Interviewer: The target is a helix-turn-helix transcriptional regulator from Erysipelotrichaceae, possibly just one domain of it: MTQQKGGYMKVDVDKLNEEIQKKEWSINELAKHSGVDKSTISRLLNGRSCSVATAQSLVSALGISSKKAGSIFFGN

The starting binder is an antibody Fv, numbered sequentially along each chain: VH: QVQLVQSGAEVKKPGASVKVSCKASGYNFIRSAMHWVRQAPGQGLEWMGYISPFDGKAKYNEKFKGKATMTSDTSASTAYMELSSLRSDDTAVYYCARWNYYTGSLDYWGQGTTVTVSS VL: DIVMTQSPSTLSASVGDRVTITCKASQSIINSLAWYQQKPGKAPKLLISDASKLQSGVPSRFSGSGSGTEFTLTISSLQPDDFATYFCQQNYERPLTFGQGTKLEIK

Which site are we discussing?

Designer: A largely polar surface, with helical residues between target Asn17 and Leu45 and a loop at Glu24, Trp25 and Ser26. Every structure and outcome here is predicted, not measured.

Interviewer: What does heavy R31Y/Y102V do?

Designer: It scores below the starting design, which remains the parent, our best so far. The substitutions remove a charge from CDR-H1 and a ring from CDR-H3, but neither design is placed reliably, so contacts offer no explanation.

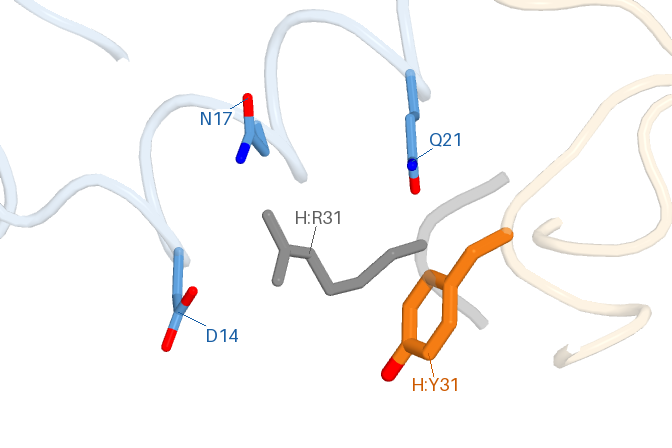
Heavy R31Y is shown with the old side chain gray, the new one orange, and target Asp14, Asn17 and Gln21 blue. Throughout, dashed lines are the polar contacts of just the one model drawn; only those that persist from model to model count as bonds in the text.

Interviewer: And heavy S32N/light R94L?

Designer: The predicted effect is negative. These CDR-H1 and CDR-L3 substitutions leave the docking uncertain, and their effects can't be separated.

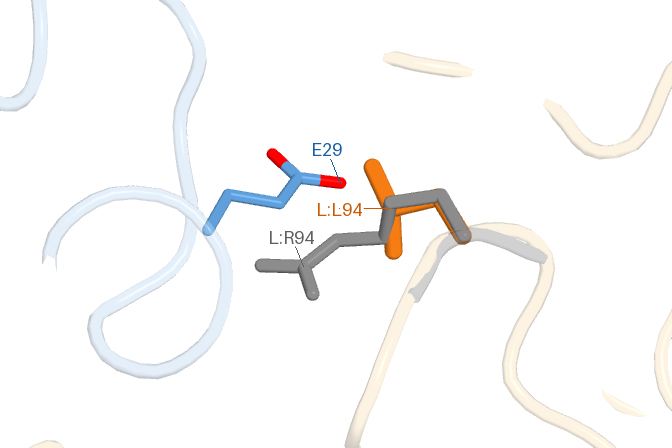
Light R94L appears near target Glu29, with the old binder laid onto the new pose.

Interviewer: What about heavy Y101K?

Designer: It scores far above the parent and replaces it. With lysine instead of tyrosine in CDR-H3, a credible complex emerges. Heavy Lys101 hydrogen-bonds to target Asn17 and pairs backbone to backbone with target Ile27. Its flexible, polar-tipped side chain may let the loop settle there.

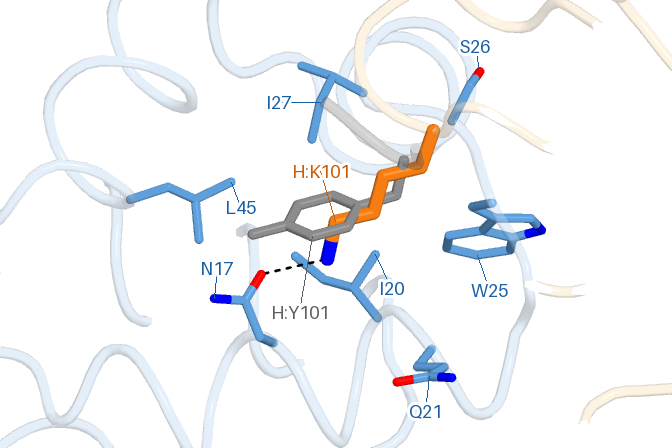
Heavy Y101K is shown with target residues including Asn17, Ile20 and Ile27.

Interviewer: How does light Y92E fare?

Designer: It scores below the parent. Light Tyr92, in CDR-L3, rests against target Lys32 and hydrogen-bonds to it through the backbone. Glutamate offers a complementary charge, yet the pose becomes unreliable, suggesting the ring's packing is more useful.

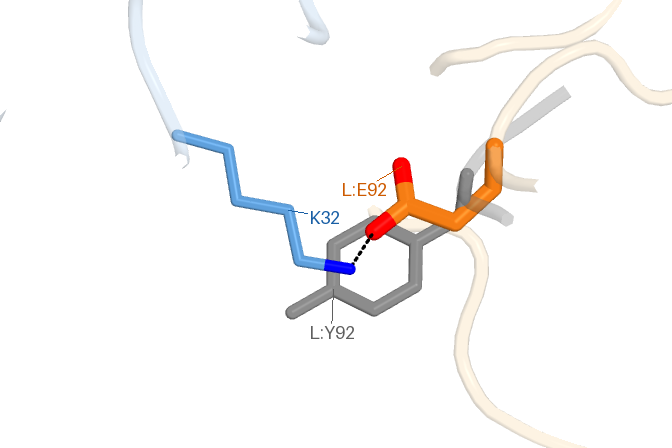
Light Y92E is shown beside target Lys32.

Interviewer: And heavy K101I?

Designer: The predicted effect is negative. Isoleucine keeps the backbone bond with target Ile27 but loses the hydrogen bond to target Asn17, a plausible cost. Other contacts shift too: heavy Arg31 gains a salt bridge with target Asp14, while heavy Ser52 lets go of target Glu24.

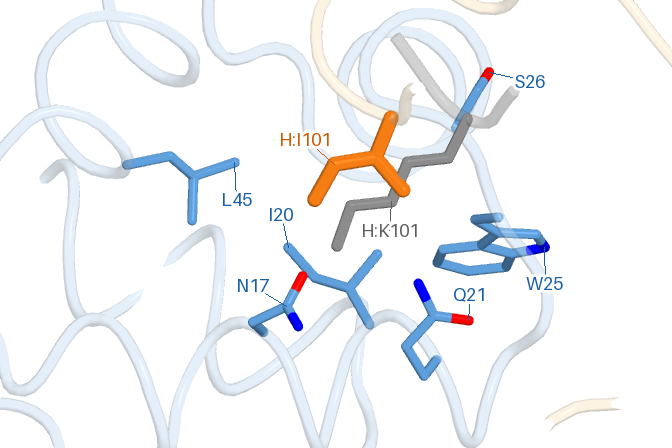
Heavy K101I appears with target residues including Asn17, Ile20 and Leu45.

Interviewer: What happens with heavy R31K/light D50S?

Designer: This variant scores far below the parent and has no dependable placement. In the parent, heavy Arg31 only grazes target Glu18 and Gln21, whereas light Asp50, in CDR-L2, hydrogen-bonds to target Asn28 and forms a salt bridge with target Lys38. Losing that carboxylate seems the likelier cause, though it isn't isolated.

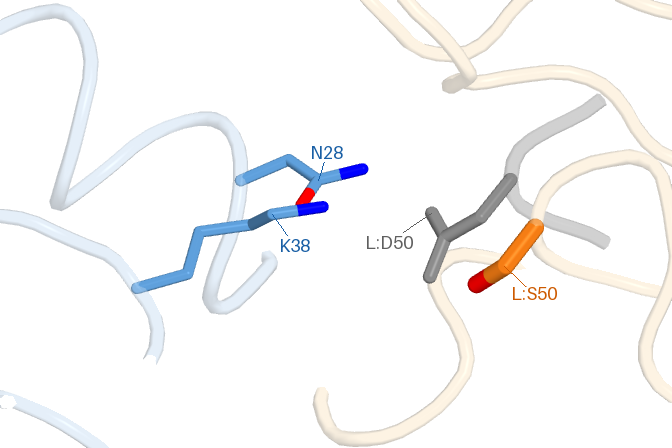
Light D50S is shown with target Asn28 and Lys38.

Interviewer: And heavy F54Y/K101S?

Designer: The predicted effect is strongly negative. Heavy Phe54, in CDR-H2, lies against target Glu18, Gln21 and Lys22 in the parent. Tyrosine adds a hydroxyl there, while serine at heavy 101 is probably too short to reach target Asn17. The docking becomes uncertain, and either substitution could be responsible.

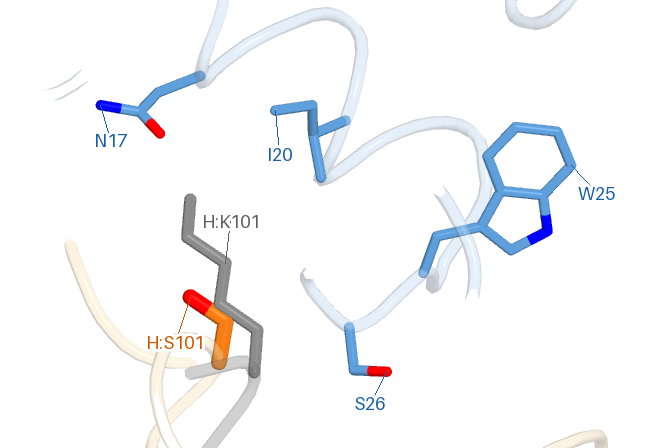
Heavy K101S appears with target Asn17, Ile20, Trp25 and Ser26.

Interviewer: What does heavy A33Y do?

Designer: It scores far below the parent. Heavy Ala33, in CDR-H1, sits against target Glu24. With tyrosine there is no convincing pose, perhaps because the ring cannot fit where a methyl group does.

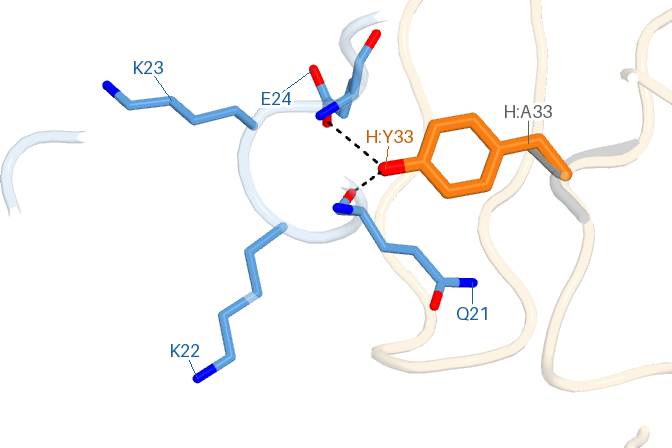
Heavy A33Y is shown with target Gln21, Lys22, Lys23 and Glu24.

Interviewer: How about heavy S52N/light R94K?

Designer: The predicted effect is positive, and both carry forward. Heavy Ser52, in CDR-H2, contacts target Glu24; asparagine, with its longer amide, instead packs against target Gln21 and hydrogen-bonds to its side chain and backbone. Target Glu24 gains a hydrogen bond from heavy His35 and packing from heavy His35 and Trp99, while heavy Phe54 leaves target Gln21.

Light Lys94 keeps arginine's salt bridge with target Glu29 and hydrogen bond to the target Glu24 backbone. The contacts change around the heavy substitution, but neither can take sole credit.

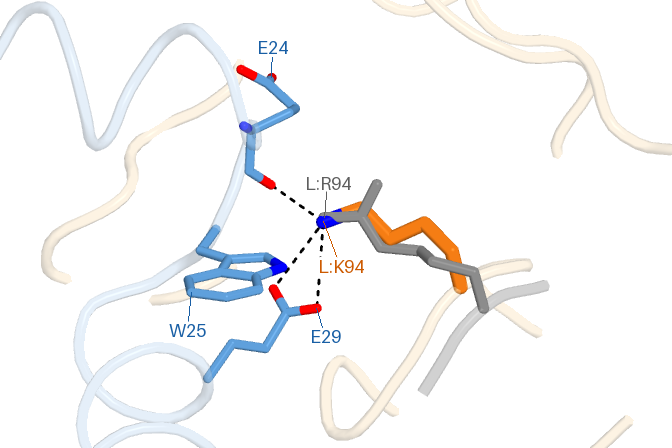
Light R94K appears with target Glu24, Trp25 and Glu29.

Interviewer: And heavy K101P?

Designer: It scores below the new parent. The backbone bond with target Ile27 survives, but proline gives up lysine's hydrogen bond to target Asn17 and its packing against target Ile20. Backbone pairing alone apparently doesn't match what lysine offers.

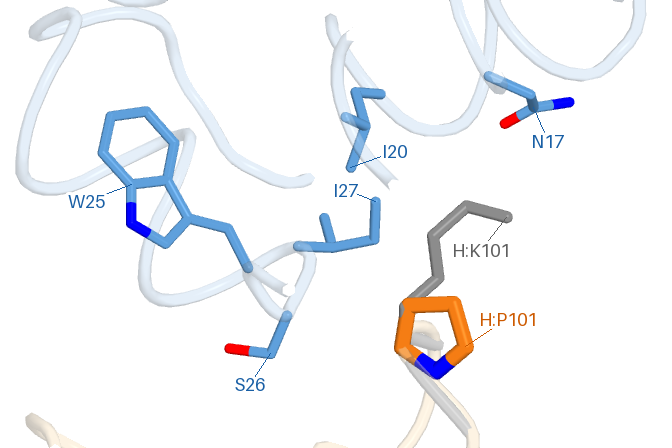
Heavy K101P is shown with target residues including Asn17, Ile20 and Ile27.

Interviewer: What about heavy W99N?

Designer: The predicted effect is strongly negative. This CDR-H3 tryptophan lies across target Glu24 and Ser26; asparagine offers a hydrogen bond to that glutamate instead. Heavy Lys101 also loses target Asn17 and Ile20, and light Tyr92 loses its bond to target Lys32. The large ring may therefore brace the surrounding interface.

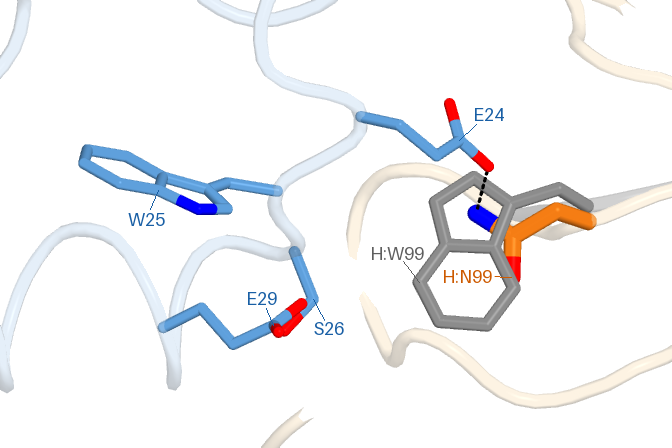
Heavy W99N appears with target Glu24, Trp25, Ser26 and Glu29.

Interviewer: How does heavy D55P fare?

Designer: It scores below the parent. Heavy Asp55 only brushes target Lys22, and proline packs against it. Heavy Phe54 gains a backbone hydrogen bond to target Gln21, but heavy Asn52 loses its packing there, as does heavy His35 at target Glu24. Proline's rigidity may distort CDR-H2.

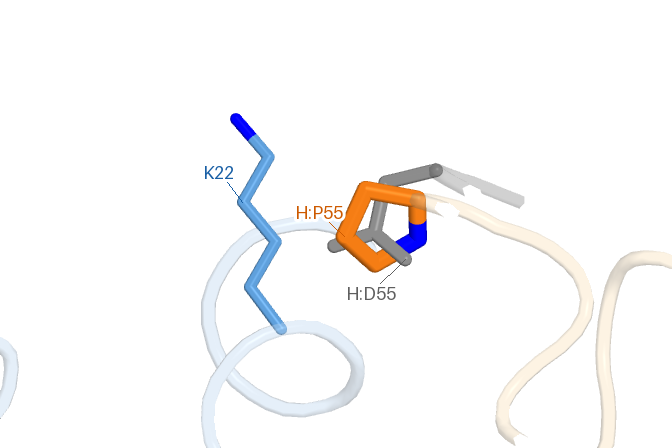
Heavy D55P is shown beside target Lys22.

Interviewer: And light K94V?

Designer: That scores far below the parent. Valine is short and uncharged, so it cannot reproduce lysine's salt bridge with target Glu29 or side-chain bonding to the target Glu24 backbone. No reliable pose remains, suggesting a long, positive side chain helps anchor CDR-L3.

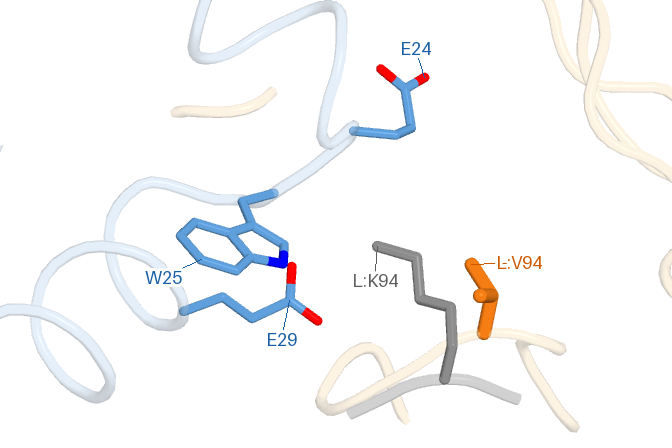
Light K94V appears with target Glu24, Trp25 and Glu29.

Interviewer: What does heavy F54L do?

Designer: It scores above the parent and is carried forward. Phenylalanine contacts target Glu18 and Lys22, whereas leucine contacts target Glu18 and Gln21. The smaller, branched hydrophobe may fit better against the carbon stretches of those polar side chains.

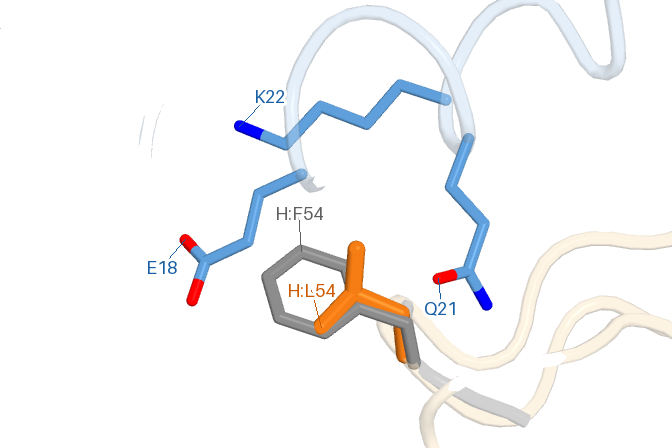
Heavy F54L is shown with target Glu18, Gln21 and Lys22.

Interviewer: How about heavy Y102I?

Designer: The predicted effect is about neutral, so the parent stays. Both side chains rest on target Ile27, although heavy Lys101 loses its packing there in the variant. Nonpolar contact seems sufficient at heavy 102, with or without a ring.

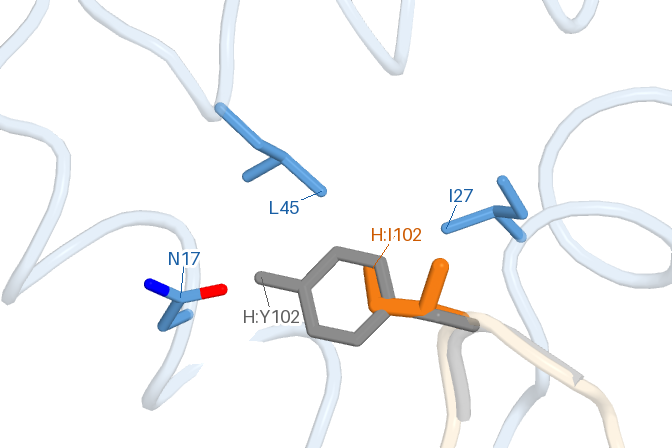
Heavy Y102I appears with target Asn17, Ile27 and Leu45.

Interviewer: And heavy K101W?

Designer: It scores below the parent. Tryptophan keeps the backbone bond and the packing against target Ile20 and Ile27, and adds target Ser26 and Leu45. However, the hydrogen bond to target Asn17 goes, as does heavy Asn52's packing against target Gln21. Extra hydrophobic surface apparently doesn't compensate.

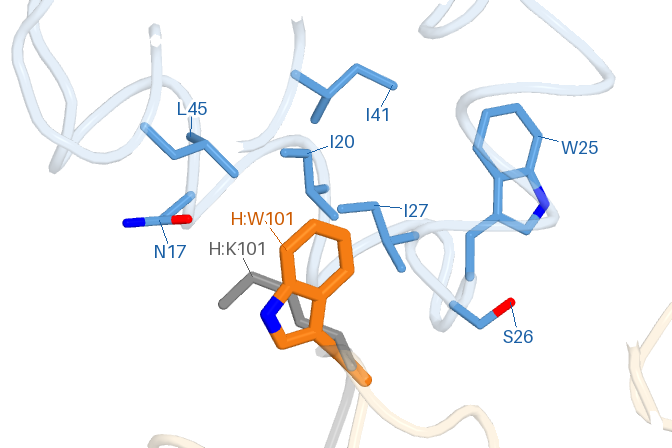
Heavy K101W is shown with target residues including Asn17, Ile20, Ser26, Ile27 and Leu45.

Interviewer: Which design comes out best?

Designer: The one with heavy S52N/F54L/Y101K and light R94K, which scores far above the start and has a confidently predicted interface: VH: QVQLVQSGAEVKKPGASVKVSCKASGYNFIRSAMHWVRQAPGQGLEWMGYINPLDGKAKYNEKFKGKATMTSDTSASTAYMELSSLRSDDTAVYYCARWNKYTGSLDYWGQGTTVTVSS VL: DIVMTQSPSTLSASVGDRVTITCKASQSIINSLAWYQQKPGKAPKLLISDASKLQSGVPSRFSGSGSGTEFTLTISSLQPDDFATYFCQQNYEKPLTFGQGTKLEIK

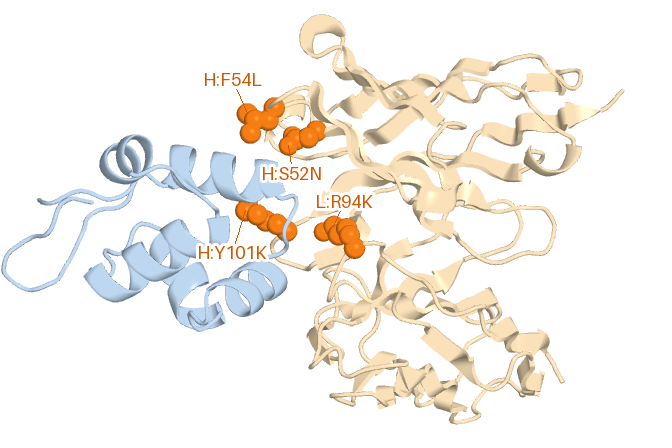
The final complex is shown with the target pale blue, the binder pale orange and the side chains that differ from the start as orange spheres.

Interviewer: So what does this target want from a binder?

Designer: The predictions favor lysine at heavy 101, reaching target Asn17 while its backbone pairs with target Ile27. Around target Glu24 they favor a broad tryptophan at heavy 99 and a small alanine at heavy 33, with heavy His35 supplying a hydrogen bond. Near target Gln21 they favor leucine at heavy 54 and possibly asparagine at heavy 52. Heavy 102 accepts tyrosine or isoleucine.

On the light chain, they favor a long, positive side chain at 94 facing target Glu29, tyrosine at 92 against target Lys32, and probably aspartate at 50 facing target Asn28 and Lys38. They argue against bulk at heavy 33, proline at heavy 55, a small polar residue at heavy 99, glutamate at light 92, and hydrophobic replacements at heavy 101 or light 94.